# Designing a minibinder against a Flavobacteriaceae PepSY-like protein

The target was a putative beta-lactamase-inhibitor-like, PepSY-like domain-containing protein from Flavobacteriaceae.

Target sequence: MKTLNLKNTVLLLICIFGFSISASAQKTTIQVNELPENANSFIKQHFKNETVSYVIKEEEFLVIDEYKVALSDGTEIEFNKNGNWKEISNKTKGIKSSVIPNKILNYCTKSFPNTSIKKIEKSRWKYDVELSNDLDLEFDSDGNFKRIDD

Starting binder: VPLSAEEKAFMEEVLRILKRRLKRSRDEEEIFRLGIEYTRIYNALSAGEVEDPAAKEELLALMRRIYAEQ

Modelled complex:
């Protein structure tokens, strides 16, 4: 009798915690054709010789947050729910120059020669760039250099 | 030419100095100059070696000047 009551109480608590954790975030592998069309067009335009290794759709509370794409050259791309890229990285080879805004590429090449760009993040107001020398650079939305960040 | 543990520690300290200056600077010519110096030292430390003895002595001399200007 006492043992059964304790077991039922523990099982109830475990189910409540397990359910809450499962319901908050979800990552599912999807097919390339389930990406937004403009995301597929971006990949086709800049990475025509690469294959897509996998695509992950990330949701929070059943609302699409982003798509993560891995390519055969080690490039990783995060697209927002509307299919616009917000982050591109390649930590081993650096990012293909065609995806980097020309002002940003030119600044990094002139001011930090013998580096590669490992990651670029784009938001509404700025770009954040990580160089292979462990410096983080901030640019405004027009591609003008602002500062070296932490 | 391999770097000693003492030389690596000195490079780490000089890199901290240069990174601090880079974060403070708003002068494009200064950022360009410091960026070249920082990248050169960073790459040597990352590789754990320098191409030849003359290049190593030149780099150490540069690092001493940077450290002394602090």
């Amino acid at each position: 009798m006492k043992t059964l009551n304790l077991k039922n109480t523990v099982l109830l608590l475990i189910c409540i915690f397990g359910f809450s954790i499962s319901a908050s975030a979800q990552k599912t592998t999807i097919q390339v054709n389930e990406l937004p069309e403009n995301a597929n067009s971006f990949i086709k335009q800049h990475f025509k010789n690469e294959t897509v290794s996998y695509v992950i759709k990330e949701e929070e509370f059943l609302v699409i947050d982003e798509y993560k794409v891995a390519l055969s050259d080690g490039t990783e791309i995060e697209f927002n729910k509307n299919g616009n890229w917000k982050e591109i990285s390649n930590k081993t080879k650096g990012i293909k120059s065609s995806v980097i805004p020309n002002k940003i590429l030119n600044y990094c090449t002139k001011s930090f020669p013998n580096t590669s760009i490992k990651k670029i993040e784009k938001s509404r107001w700025k770009y954040d760039v990580e160089l292979s020398n462990d410096l983080d650079l901030e640019f405004d939305s027009d591609g003008n250099f602002k500062r070296i960040d932490d | 030419v391999p770097l000693s543990a003492e030389e690596k520690a000195f490079m780490e300290e000089v890199l901290r100095i240069l990174k601090r200056r880079l974060k403070r600077s708003r002068d494009e010519e200064e950022i360009f100059r410091l960026g070249i110096e920082y990248t050169r030292i960073y790459n040597a430390l990352s590789a754990g070696e320098v191409e030849d003895p003359a290049a190593k002595e030149e780099l150490l001399a540069l690092m001493r000047r940077i450290y002394a200007e602090q």

Every structure and binding effect described here was predicted, and none was measured.

## 1. R26E, I36W and T39H

With R26E, I36W and T39H, the binder likely ranked below the starting design. Its loop residue Arg26 had sat near a like charge, the target's Arg147. On helix 2, Ile36 had rested on the target's Pro113, while Thr39 touched Thr115 and hydrogen-bonded to Asn133. The variant could not be placed reliably, so we cannot tell which change hurt.

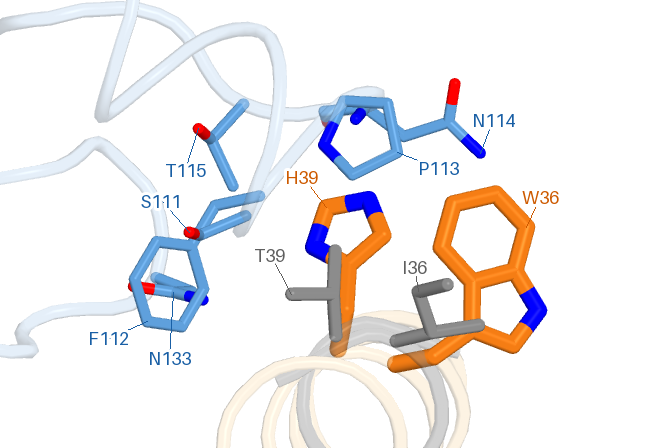
T39H and I36W near target Pro113, Thr115 and Asn133, with old side chains gray, new ones orange and target residues blue. Throughout, dashed lines are the polar contacts of just the one model drawn; only those that persist from model to model count as bonds in the text.

## 2. F32R

Now, when it came to F32R, predicted binding got far better. On helix 2, arginine lay against the target's Lys110, as phenylalanine had. Pairing positive charges hardly explains a gain, but elsewhere the binder's Leu22 met the target's Phe112, and its Glu28 met Tyr107. Perhaps the flexible arginine let the binder settle differently. This variant became the current lead.

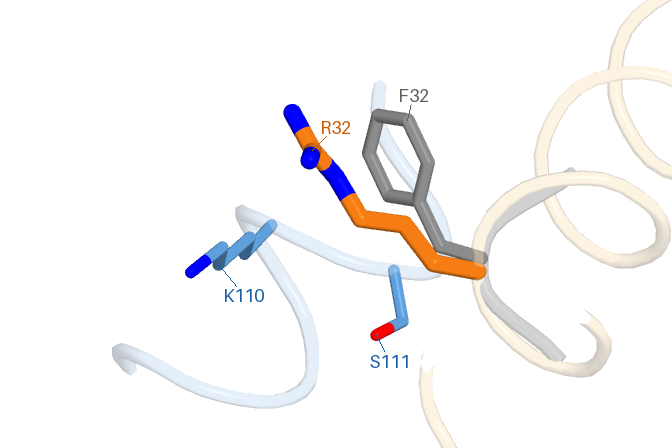
F32R beside target Lys110 and Ser111.

## 3. I36Y and Y38V

Binding-wise, the I36Y and Y38V variant was predicted to be severely impaired. In the current lead, Tyr38 on helix 2 lay against the target's Asn133 and Leu135 and hydrogen-bonded to the Asn133 backbone. Valine cannot offer that bond, and tyrosine at 36 may have crowded the target's Pro113. Both are guesses, since no dependable pose emerged.

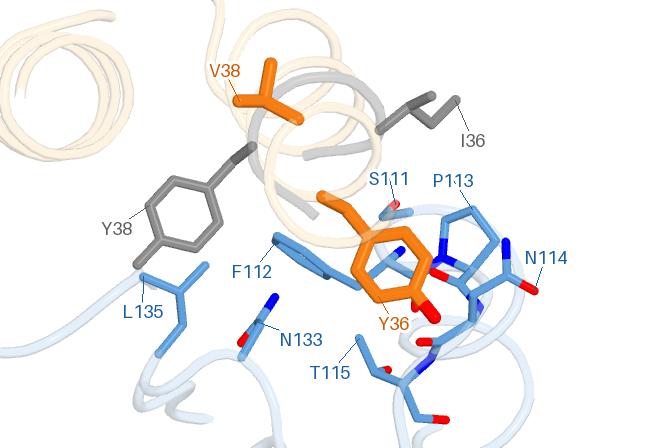
I36Y and Y38V laid onto the earlier design's pose, near target Pro113, Asn133 and Leu135.

## 4. I31T, G35N and T39L

For I31T, G35N and T39L, the computed call was much worse, and the binding arrangement was uncertain. On helix 2, Ile31 had touched the target's Phe145, and Gly35 had grazed Ser111 and Phe112. Asparagine may need more room than glycine left, and leucine lacks the hydroxyl Thr39 could offer the target's Asn133.

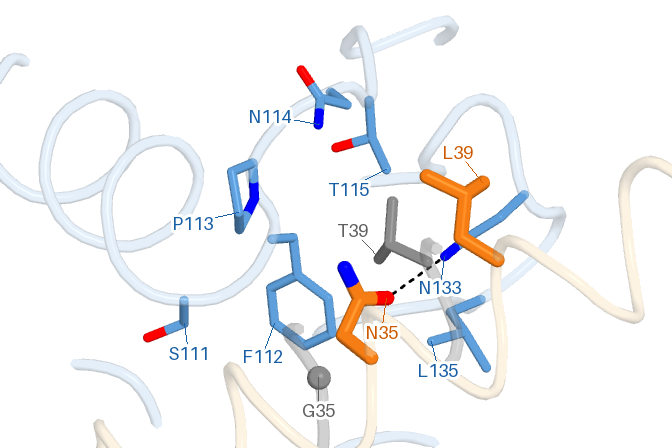
T39L and G35N near target Ser111, Phe112, Thr115 and Asn133.

## 5. L22R, I36L and Y38L

The predicted verdict on L22R, I36L and Y38L was sharply reduced binding. A charge replaced Leu22, on helix 1, which had leaned on the target's nonpolar Phe112. The side chain facing the target's Pro113 also changed shape, and the binder's Tyr38 lost its ring and hydroxyl. Without a trustworthy pose, these effects could not be separated.

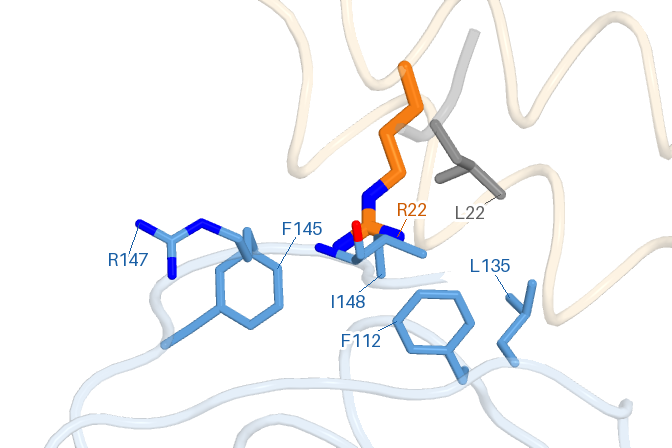
L22R laid onto the earlier design's pose, near target Phe112, Phe145 and Ile148.

## 6. A5P

The modelled affinity of the A5P variant, set against the current lead, came out about even. Neither residue kept contact with the target, and proline is often tolerated at the start of a helix, as here. The change was not kept.

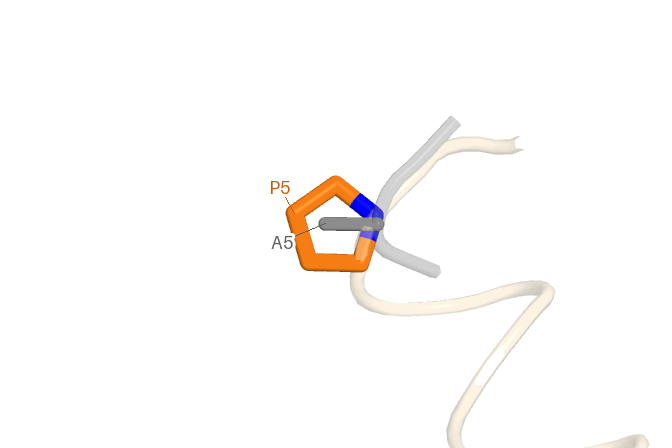
A5P, with no target residue close enough to draw.

## 7. N43K

With N43K, the binder likely ranked alongside the current lead. On helix 2, lysine kept asparagine's hydrogen bond to the backbone of the target's Asn114 and also lay against that residue. However, the binder's Tyr38 lost its bond to the Asn133 backbone, which may have offset any gain. Asn43 stayed.

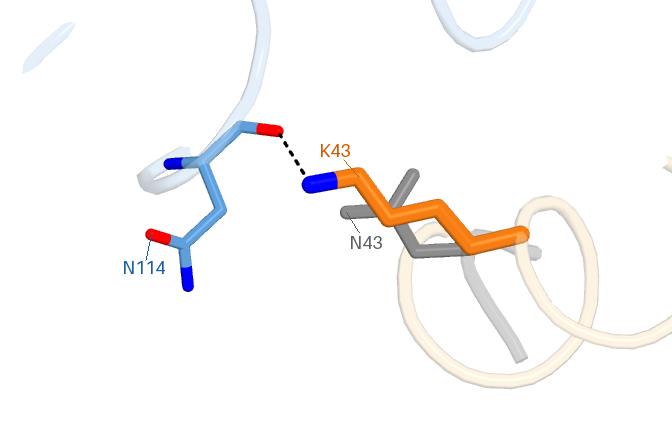
N43K beside target Asn114.

## 8. K19L and K23R

When it came to K19L and K23R, both on helix 1, predicted binding got worse. Lys19 had rested on the target's Leu135, which the shorter leucine only brushed. Arg23 still touched the target's Ile148 and Asp150, but traded lysine's salt bridge with Asp150 for a hydrogen bond to the Asp149 backbone. A new bond from the binder's Tyr42 to Asp134 apparently did not compensate.

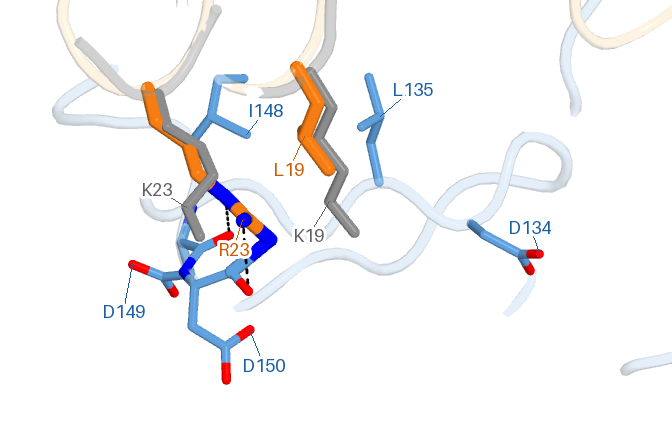
K23R and K19L near target Leu135, Ile148, Asp149 and Asp150.

## 9. K19Y, L22Y and K23R

In predicted binding, the K19Y, L22Y and K23R variant was badly impaired. Bulkier side chains replaced those that had met the target's Leu135, Phe112, Ile148 and Asp150. They may have overfilled this face of helix 1, though the pose was too doubtful to say.

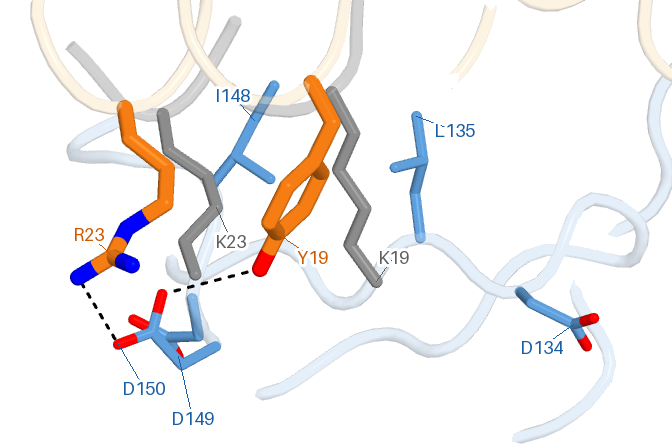
K19Y and K23R near target Leu135, Ile148 and Asp150.

## 10. E28Y

For E28Y, the computed call was worse. Glu28, on helix 2, had touched and hydrogen-bonded to the target's Tyr107, whereas tyrosine lay against Phe145 instead. The binder's Leu22 moved from Phe112 to Ile148, its Thr39 left Thr115, and its Lys19 gained a bond to the Asp134 backbone. Glutamate's carboxylate, a good partner for a tyrosine hydroxyl, seemed the better fit.

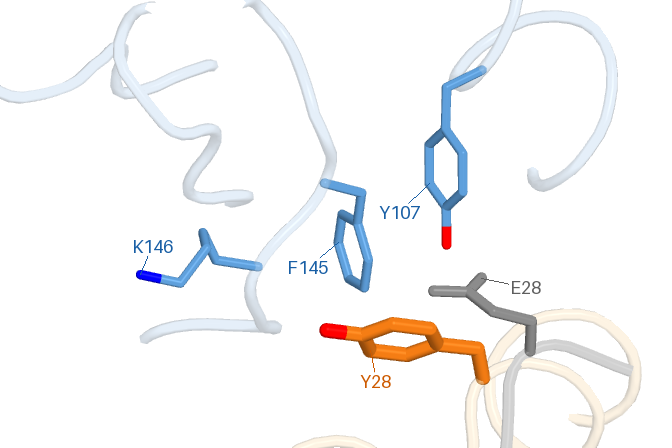
E28Y near target Tyr107 and Phe145.

## 11. L3F and E12A

The predicted verdict on L3F and E12A was improved binding. Position 3, in the opening loop, and position 12, on helix 1, had no lasting target contact before or after, so the contacts do not explain the gain. Both changes went into the current lead.

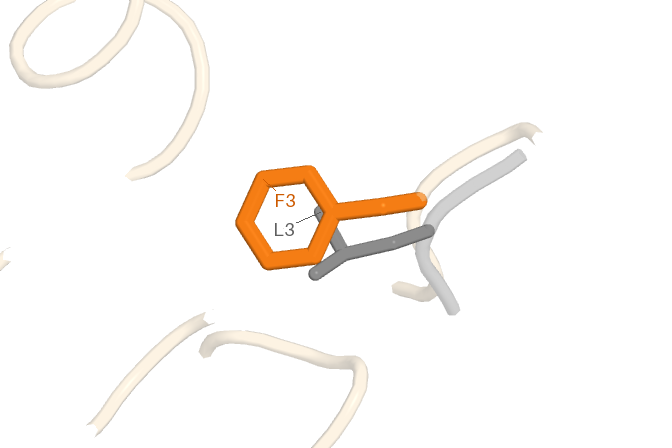
L3F, with no target residue close enough to draw.

## 12. I31R and S46A

The modelled affinity of the I31R and S46A variant came out behind the current lead. Ile31 had by now only skimmed the target's Tyr107 and Phe145, and arginine settled against Phe145. The binder's Leu22 gained contact with Ile148, but its Glu28 no longer rested on Tyr107, a possible cost. Position 46, on helix 2, made no steady contact either way.

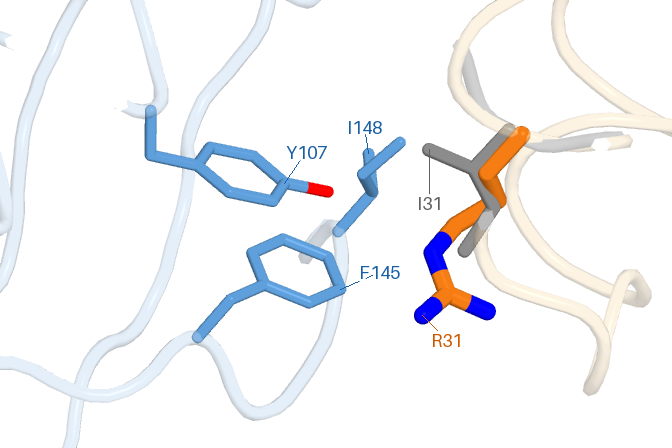
I31R near target Tyr107, Phe145 and Ile148.

## 13. L22I, Y38F and N43F

With L22I, Y38F and N43F, the binder likely ranked far below the current lead and had no reliable placement. The phenylalanines lacked the polar groups that could bond to the backbone of the target's Asn133 and Asn114. Isoleucine also reshaped the side chain facing Phe112, so no single cause stood out.

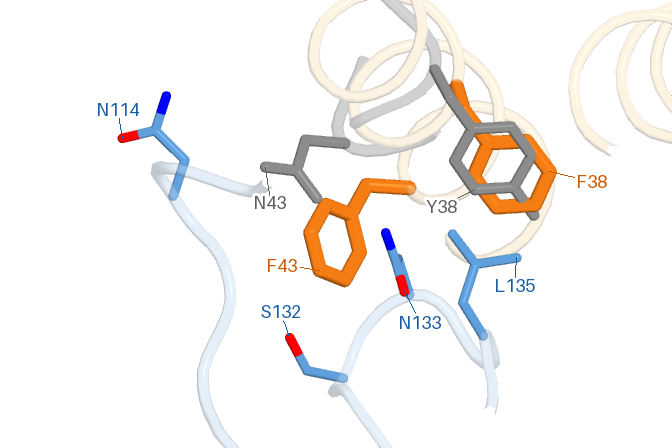
Y38F and N43F near target Asn114, Asn133 and Leu135.

## 14. K23L and V50A

As for K23L and V50A, predicted binding stayed about where it was. Leucine gave up the salt bridge but lay along the target's Ile148, Asp149 and Asp150. The binder's Ile31 closed on Phe145, while its Leu22 and Glu28 lost their packing against Phe112 and Tyr107. Loop position 50 made no steady contact. The current lead stood.

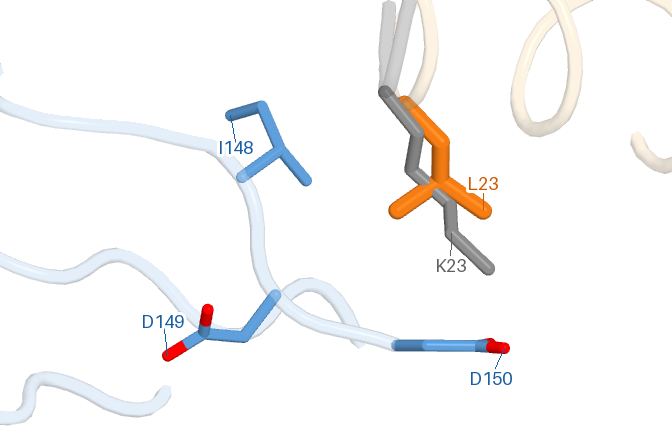
K23L beside target Ile148, Asp149 and Asp150.

## 15. A61R

Binding-wise, the A61R variant was predicted to be essentially unchanged. Neither side chain on helix 3 engaged the target, so the added charge presumably mattered little. Ala61 stayed.

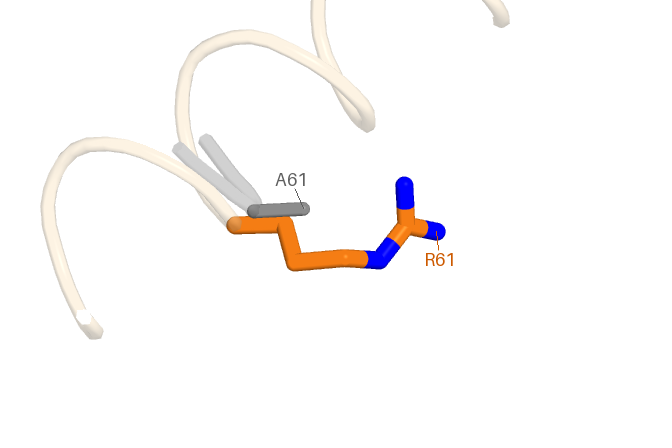
A61R, with no target residue close enough to draw.

## 16. K23L, S25T and I31R

For K23L, S25T and I31R, the computed call was better. Leu23 lay against the target's Ile148 and Asp150 without a salt bridge, Arg31 met Phe145, and the binder's Leu22 shifted from Phe112 to Ile148. Thr25, in a loop, made no steady contact. Unlike in the earlier variants carrying K23L or I31R, the binder's Glu28 stayed against Tyr107, which may have helped. All three changes entered the current lead.

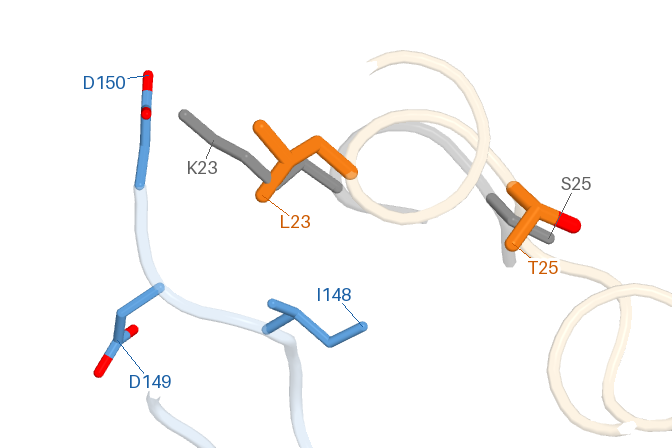
K23L and S25T near target Ile148, Asp149 and Asp150.

## 17. L23K

The predicted verdict on L23K was reduced binding. Lysine restored the salt bridge to the target's Asp150 and still touched Ile148, but no longer lay against Asp150. The binder's Leu22 regained Phe112. This reversal isolated leucine's benefit: in this background, nonpolar packing seemed worth more than the charge pair. Leu23 stayed.

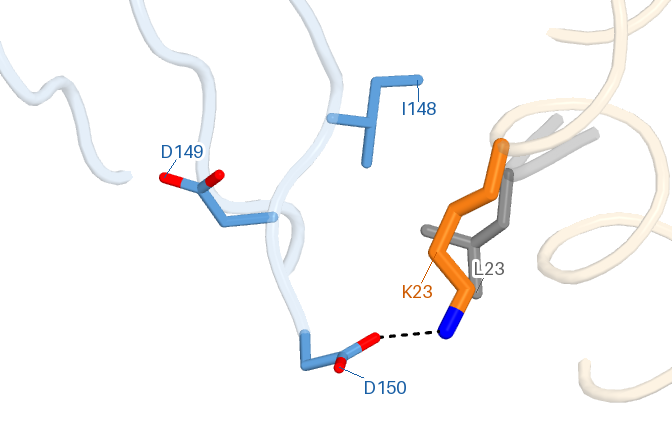
L23K beside target Ile148, Asp149 and Asp150.

## What this target wants from a binder

The best design was variant 16, carrying L3F, E12A, K23L, S25T, I31R and F32R. It had a confidently modelled interface and was predicted to bind far better than the start.

Final binder: VPFSAEEKAFMAEVLRILKRRLLRTRDEEERRRLGIEYTRIYNALSAGEVEDPAAKEELLALMRRIYAEQ

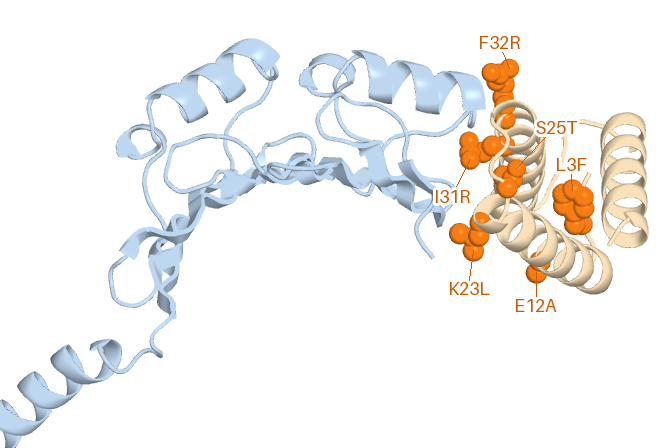
The final complex, with the target pale blue, the binder pale orange and side chains that differ from the start as orange spheres.

On the binder's helix 1, the predictions favored leucines at 22 and 23 against the target's Ile148, though Leu23's advantage depended on the background. They also retained the long Lys19 over Leu135.

On helix 2, they favored Glu28 bonding to the target's Tyr107, and Arg32 beside Lys110 and Ser111 despite the like charge. Arg31 against Phe145 succeeded only alongside Leu23 and Thr25. Farther along, the binder's Ile36 covered Pro113, its Tyr38 and Thr39 bonded to Asn133, and its Tyr42 lay against Asn133 and Asp134. Position 43 accepted either asparagine or lysine as a hydrogen-bond donor to the Asn114 backbone.

The predictions argued against tyrosine at 28 and against returning to lysine at 23. Every variant that replaced the binder's Lys19, Leu22, Gly35, Ile36, Tyr38 or Thr39 also fared worse, but always with other changes present, so those are cautions about combinations more than about any one residue.